# Exploring a minibinder against Mucin-6

A lysine sits beside a hydrophobic patch on human Mucin-6 (MUC6), offering a binder both a charged tip and a hydrocarbon stem. The variants below probe the surrounding site with an 85-residue minibinder. All structures and outcomes are computed, so each answer reports how a model sees the interface rather than anything measured at the bench.

Target sequence: GHCSLEGGSFVTTFDARPYRFHGTCTYILLQSPQLPEDGALMAVYDKSGVSHSETSLVAVVYLSRQDKIVISQDEVVTNNGEAKWLPYKTRNITVFRQTSTHLQMATSFGLELVVQLRPIFQAYVTVGPQFRGQTRGLCGNFNGDTTDDFTTSMGIAEGTASLFVDSWRAGNCPAALERETDPCS

Starting binder: SMKRIRVYIEVEGDPEKIEEAALKIEEIAKELGVEVFVYVREEDGKTVVVILVEGDEEKVKEFVERVREILKELGAKVEVEEEEL

Modelled complex:
Amino acid sequence: GHCSLEGGSFVTTFDARPYRFHGTCTYILLQSPQLPEDGALMAVYDKSGVSHSETSLVAVVYLSRQDKIVISQDEVVTNNGEAKWLPYKTRNITVFRQTSTHLQMATSFGLELVVQLRPIFQAYVTVGPQFRGQTRGLCGNFNGDTTDDFTTSMGIAEGTASLFVDSWRAGNCPAALERETDPCS
Amino acid sequence: SMKRIRVYIEVEGDPEKIEEAALKIEEIAKELGVEVFVYVREEDGKTVVVILVEGDEEKVKEFVERVREILKELGAKVEVEEEEL
């Protein structure tokens, strides 16, 4: 299964459903019982410097009970807040430079992440067949049916990307909080 | 101690009331200077809210105490687990 995060906040799910959104939070890309130690893959989006309504990917986070691996657009890799030299290896995860412009996170549990650092920060998620029908998040449910890929965190299938994406919010959203709490009010 | 810890708080209860509390929980995290993630997970067909907090041990422990009180008032079932980093 393949999920892509490309410029302008474009996403293509594991079932090949494309969509775009505008958001400035941390979102759940992928949850699955196949990820050990309550693992989750998350994406961080922020405003692009070109347009007020445009957002772009600025970091990808792999979070588990023991690790918080962050790959960010400043080309720094951290685990639990500590910068790491590449190649970086834990028991189940190896992060290494694939090319001068791409980093790869390979795992023993069927998750692979490739991050393009330049010219645009983009990410490509690959999961093995054991994940089929067992995923949740912005990358969809991987069940071969695009009609329910917009399933919210509460299990409701939505027809629009915006409600679906908002349901998978996982972190502080300074831009969203500012919009909700408009200074004039 | 200057120890940095991570705590998982797993909450079962009325999802609508827990979502309303999420904004207050995030404000408490900002006040205390701790990093927080509040997100939904499914467990055995039930919606579970996970509150993951990390930061300075003393501040994280204060966060957990304040959040437990909020969740108790909502009648939520709460499980707490600490991880050392």
């Amino acid at each position: 299964g393949h999920c892509s995060l490309e410029g302008g906040s474009f996403v293509t799910t594991f079932d090949a459903r494309p969509y775009r959104f505008h958001g400035t939070c941390t979102y759940i890309l992928l949850q699955s019982p196949q990820l050990p130690e309550d693992g989750a893959l998350m994406a961080v989006y922020d405003k692009s410097g070109v347009s007020h309504s445009e957002t772009s990917l600025v970091a990808v986070v792999y979070l588990s009970r023991q690790d918080k691996i962050v790959i960010s657009q400043d080309e720094v890799v951290t685990n639990n807040g500590e910068a790491k030299w590449l190649p970086y290896k834990t028991r189940n995860i190896t992060v290494f430079r694939q090319t001068s412009t791409h980093l790869q996170m390979a795992t023993s549990f069927g998750l692979e992440l490739v991050v393009q650092l330049r010219p645009i920060f983009q990410a490509y998620v690959t999961v093995g067949p054991q994940f089929r029908g067992q995923t949740r998040g912005l990358c969809g449910n991987f069940n071969g049916d695009t009609t329910d890929d917009f399933t919210t965190s509460m299990g409701i299938a939505e027809g629009t990307a915006s409600l679906f994406v908002d349901s998978w919010r996982a972190g502080n959203c300074p831009a969203a909080l500012e919009r909700e709490t408009d200074p004039c009010s | 101690s200057m120890k940095r810890i991570r705590v998982y708080i797993e909450v079962e209860g009325d999802p609508e009331k827990i979502e309303e509390a999420a904004l207050k929980i995030e404000e408490i995290a900002k006040e205390l200077g701790v990093e927080v993630f509040v997100y939904v997970r499914e467990e055995d067909g039930k919606t579970v809210v996970v509150i993951l907090v990390e930061g300075d041990e003393e501040k994280v422990k204060e966060f957990v105490e304040r959040v437990r009180e909020i969740l108790k008032e909502l009648g939520a079932k709460v499980e707490v687990e600490e991880e050392e980093l």

Initially, the binder's second strand makes backbone hydrogen bonds to target A170 and Q31, while its F37 and Y39 cover target T26, I28 and M42. Binder glutamates form salt bridges with target R65 and with that lysine, K68.

## Variant 1

How does L23A/V36T/Y39F affect the starting design?

Prediction: It is predicted to bind much more weakly. On the second strand, F39 keeps target I28 but loses the tyrosine's contacts with M42 and A170. T36 gains a hydrogen bond to target N172, while binder V40 loses its backbone bond to target Q31. Helix position 23 has no steady target contact before or after, so shrinking it may loosen the binder's own core.

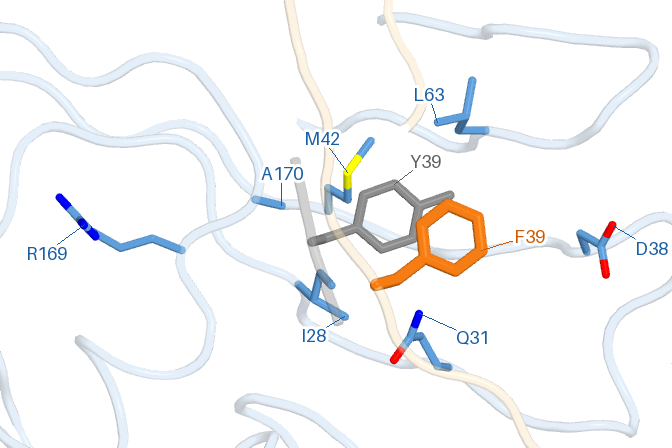
Y39F near target I28, M42 and A170, with the old side chain gray, the new one orange and target residues blue. Dashes in these pictures mark polar contacts in a single prediction; the description keeps to bonds found in a majority of the models.

## Variant 2

What does F37I/Y39F/L52F do to the starting design?

Prediction: Much weaker binding is expected. I37 leaves target T26 and rests against M42, L63 and A170, while F39 shifts toward target Q31 and A40. On the third strand, F52 reaches beyond target L63 to S64 and R65. Hydrogen bonds to target S64 and Q31 disappear and others form, suggesting that the new shapes seat the binder differently.

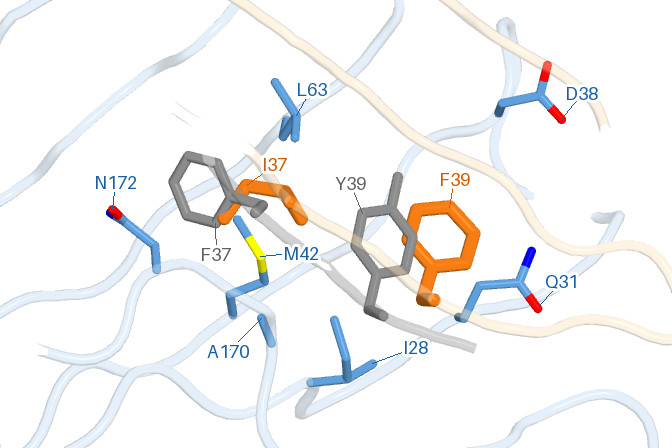
Y39F and F37I beside target I28, M42, L63 and A170.

## Variant 3

How does L23Y/Y39F compare with the start?

Prediction: In the model, it probably binds more weakly. Y23 only grazes target R169, A176 and R179, and F39 loses target M42. The added bulk on the helix seems to offer little in return.

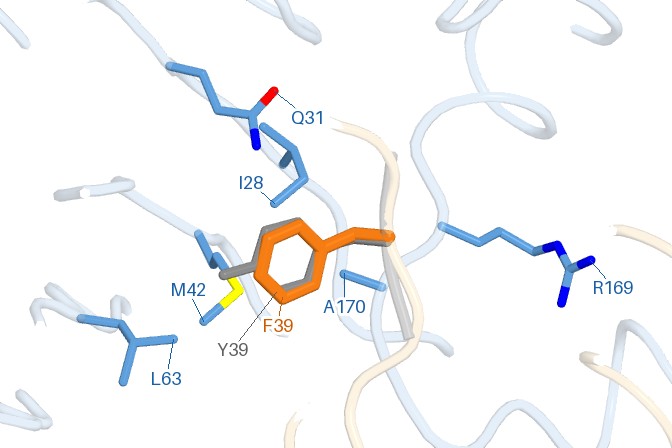
Y39F among target I28, M42 and A170.

## Variant 4

What follows from Y39F/V40Y?

Prediction: This pair is predicted to bind more weakly, so the start remains the best design so far. Y40 keeps the backbone bond to target Q31 and extends its packing from target S153 to M154, while F39 loses target M42. Either replacement could be responsible.

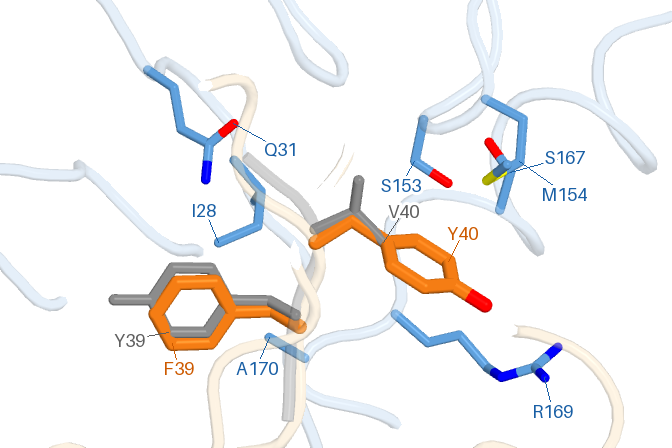
Y39F and V40Y with target I28, Q31, S153 and M154.

## Variant 5

How does the starting design respond to F37Y/Y39F?

Prediction: It is predicted to bind more tightly, and both replacements carry forward. Y37 retains the ring's contacts with target T26 and M42 and adds A170. F39 keeps target I28 and A170 but loses M42. Since Y39F also appears in the earlier variants, Y37 is a plausible contributor, though neither replacement is tested alone.

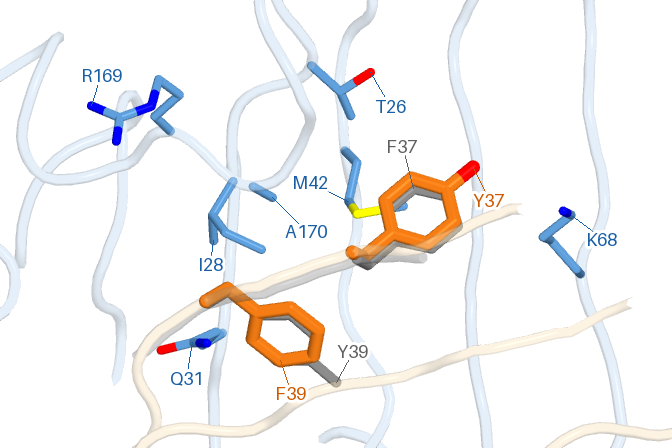
F37Y and Y39F beside target T26, I28, M42 and A170.

## Variant 6

What happens when the best design so far receives Y37F/L52F?

Prediction: Modelled binding becomes much weaker, and the pair is dropped. F37 trades target T26 and A170 for L63 and K68, while F52 spreads from target L63 onto S64 and R65. Binder Y8 loses its hydrogen bond to target S64, and binder E10 its salt bridge to target R65. The S64 bond also vanishes in variant 2, suggesting that F52 crowds this loop.

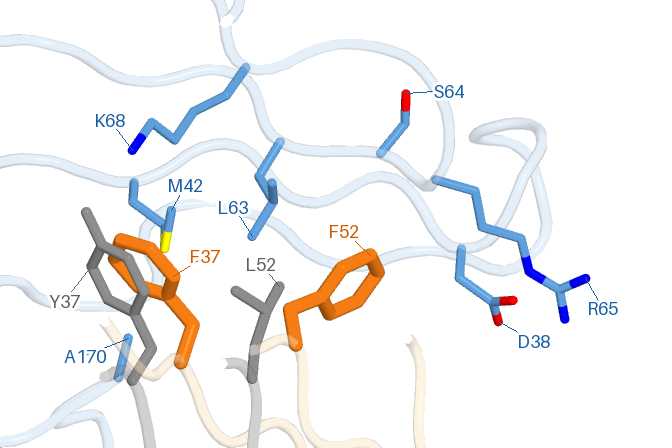
Y37F and L52F near target M42, L63, S64 and R65.

## Variant 7

What about Y37F/E54Y?

Prediction: The design is predicted to bind more weakly, and neither replacement stays. On the third strand, Y54 lies against target L63 and K68 but gives up the glutamate's salt bridge to K68. F37 exchanges target A170 for K68. The added packing may not repay the loss of charge pairing, although position 37 could also contribute.

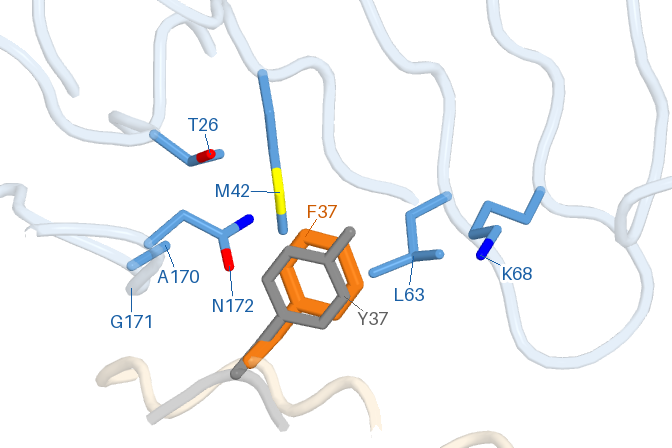
Y37F with target T26, M42, K68 and A170.

## Variant 8

What does V40I do by itself?

Prediction: Weaker binding is expected, leaving variant 5 as the best design so far. The longer side chain keeps target S153 and reaches M154, with the backbone bond to target Q31 intact. Elsewhere, binder Y8 loses its packing against target R65, while binder E26 gains a salt bridge to target R169. These contacts do not clearly explain the result.

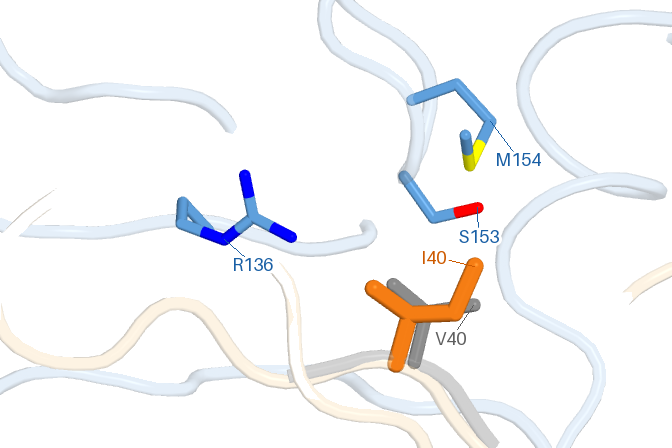
V40I beside target R136, S153 and M154.

## Variant 9

How does E26Y/V40I fare?

Prediction: Together they are predicted to bind more tightly, and both are kept. On the helix, E26 only brushes target G171, whereas Y26 hydrogen bonds to its backbone and lies against target G171 and N172. I40 again reaches target M154, and binder Y37 gains a hydrogen bond to target K68.

Only E26Y separates this design from variant 8, so it accounts for that difference. Glycine leaves the backbone accessible, which may suit a flat ring tipped with a hydroxyl.

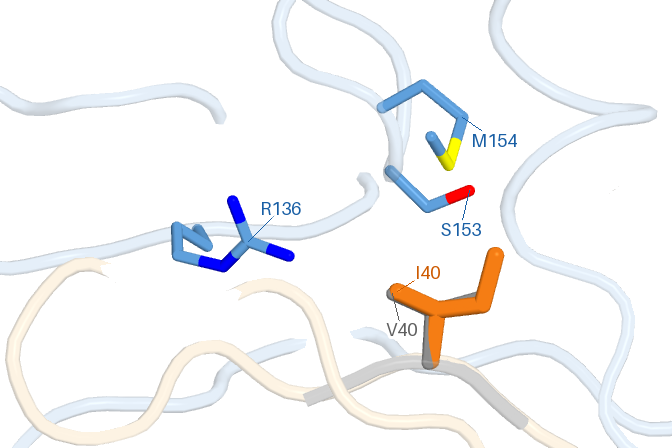
V40I with target S153, M154 and R136.

## Variant 10

What is the effect of Y37F/E43R?

Prediction: The design is predicted to bind about as tightly, and variant 9 stays in place. On the second strand, R43 turns a like-charge encounter with target D38 into a salt bridge, though it sits near the positive target R65. F37 loses target A170 and K68, including the hydrogen bond. A gain and a loss may cancel, or both effects may be small.

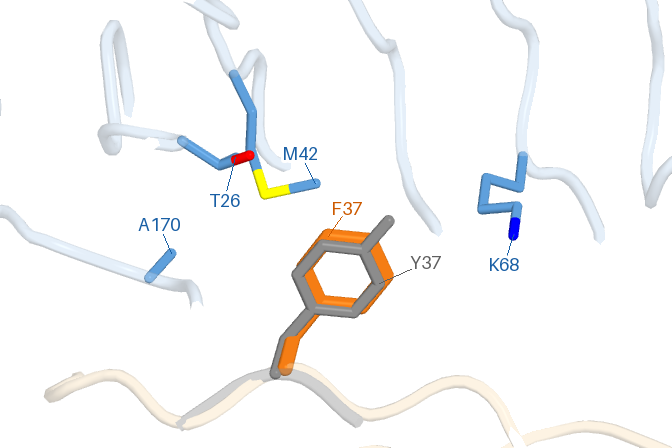
Y37F among target T26, M42, K68 and A170.

## Variant 11

Where does Y26E/Y37F lead?

Prediction: Computed binding is much weaker, so both tyrosines stay. E26 touches target N172 but loses the packing and hydrogen bond at G171. F37 again loses target K68 and A170. Because variant 10 tolerates Y37F, the loss of Y26 looks important, although R43 may have compensated there.

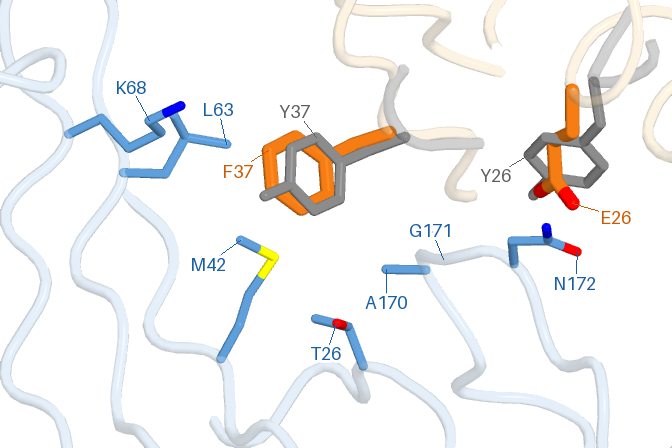
Y26E and Y37F near target K68, A170, G171 and N172.

## Variant 12

How does E43R/L52W/E83Y change the best design so far?

Prediction: The result is predicted to bind more tightly, and all three replacements carry forward. R43 again pairs with target D38, while binder R41 trades its D38 salt bridge for hydrogen bonds to the backbone of target D38 and G39. W52 keeps target L63 and adds K68, a different direction from that taken by F52. On the fourth strand, Y83 rests against target R65 and Q66, giving up the glutamate's salt bridge and hydrogen bond.

Broad rings may suit the long stems of lysine and arginine, even as binder E54 loses its bridge to target K68. No single replacement can be credited.

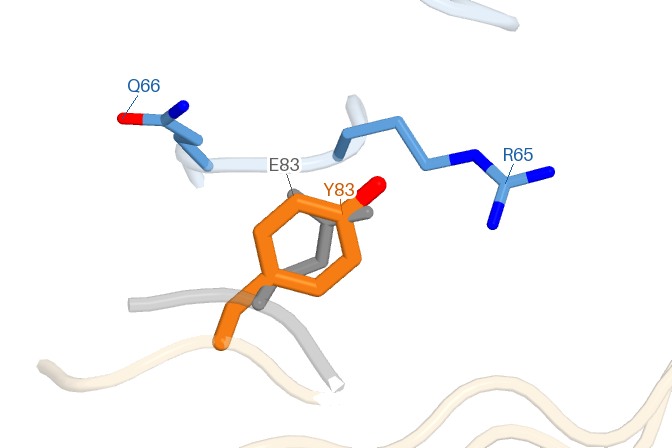
E83Y beside target R65 and Q66.

## Variant 13

What comes of E81D/L85Q?

Prediction: Expected binding is essentially unchanged, and the pair is not kept. On the fourth strand, the shorter D81 preserves the salt bridge to target R65. At the chain's end, Q85 hydrogen bonds to target N80, which leucine only skims. Losses elsewhere, including binder E10's bridge to target R65, may offset this.

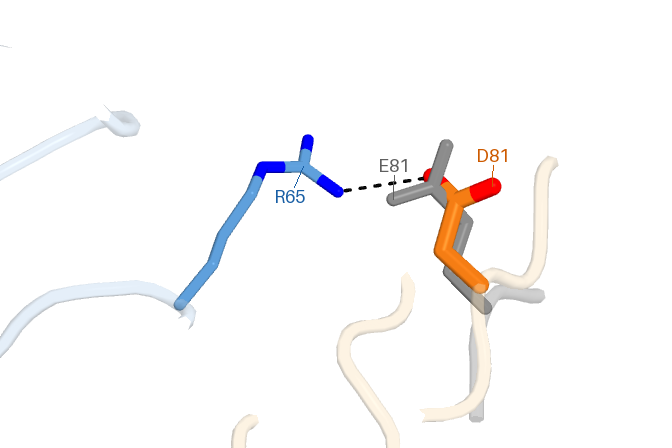
E81D next to target R65.

## Variant 14

What does R41L do?

Prediction: With leucine, the design is predicted to bind more weakly, so arginine stays. From the second strand, R41 lies along target Q31 and D38 and hydrogen bonds to the backbone of D38 and G39. L41 makes only glancing contact, and its side chain cannot donate hydrogen bonds. This polar loop appears to favor a long donor.

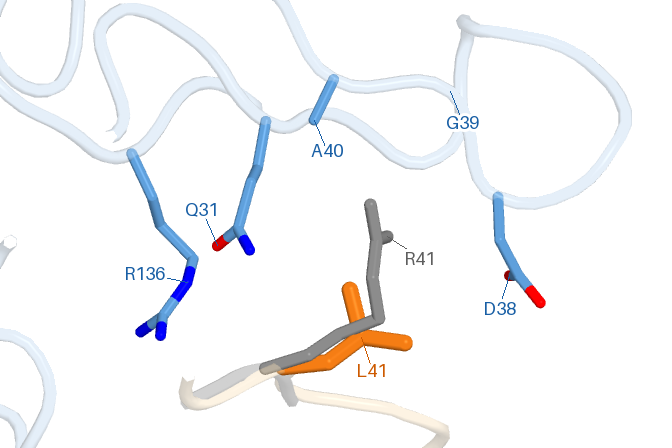
R41L near target Q31, D38, G39 and R136.

## What MUC6 wants from a binder

The overall best is variant 12, which carries E26Y/F37Y/Y39F/V40I/E43R/L52W/E83Y. It is predicted to bind much more tightly than the start, with a confidently modelled interface.

Final binder: SMKRIRVYIEVEGDPEKIEEAALKIYEIAKELGVEVYVFIRERDGKTVVVIWVEGDEEKVKEFVERVREILKELGAKVEVEEYEL

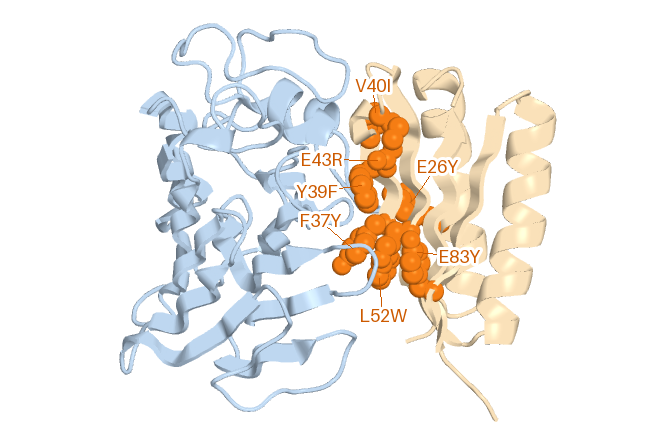
The final complex, with the target pale blue, the binder pale orange and side chains that differ from the start as orange spheres.

The predictions favor a strand whose backbone bonds to target A170 and Q31 through binder positions 38 and 40. Around it, binder aromatics Y37, F39 and W52 cover target I28, M42, L63 and K68. On the helix, tyrosine at 26 suits target G171 and N172. Binder I40 reaches target M154, but is unfavorable when introduced alone.

At the polar rim, the predictions favor arginine at binder 41 for the backbone of target D38 and G39. The best design also pairs binder R43 with target D38 and binder E35 with target K68, and surrounds target R65 with binder Y8, E10, E81 and Y83.

They discourage leucine at binder 41. On the less certain evidence of combined replacements, they also discourage phenylalanine at 52, isoleucine at 37, tyrosine at 40 or 54, and replacing L23 or Y26.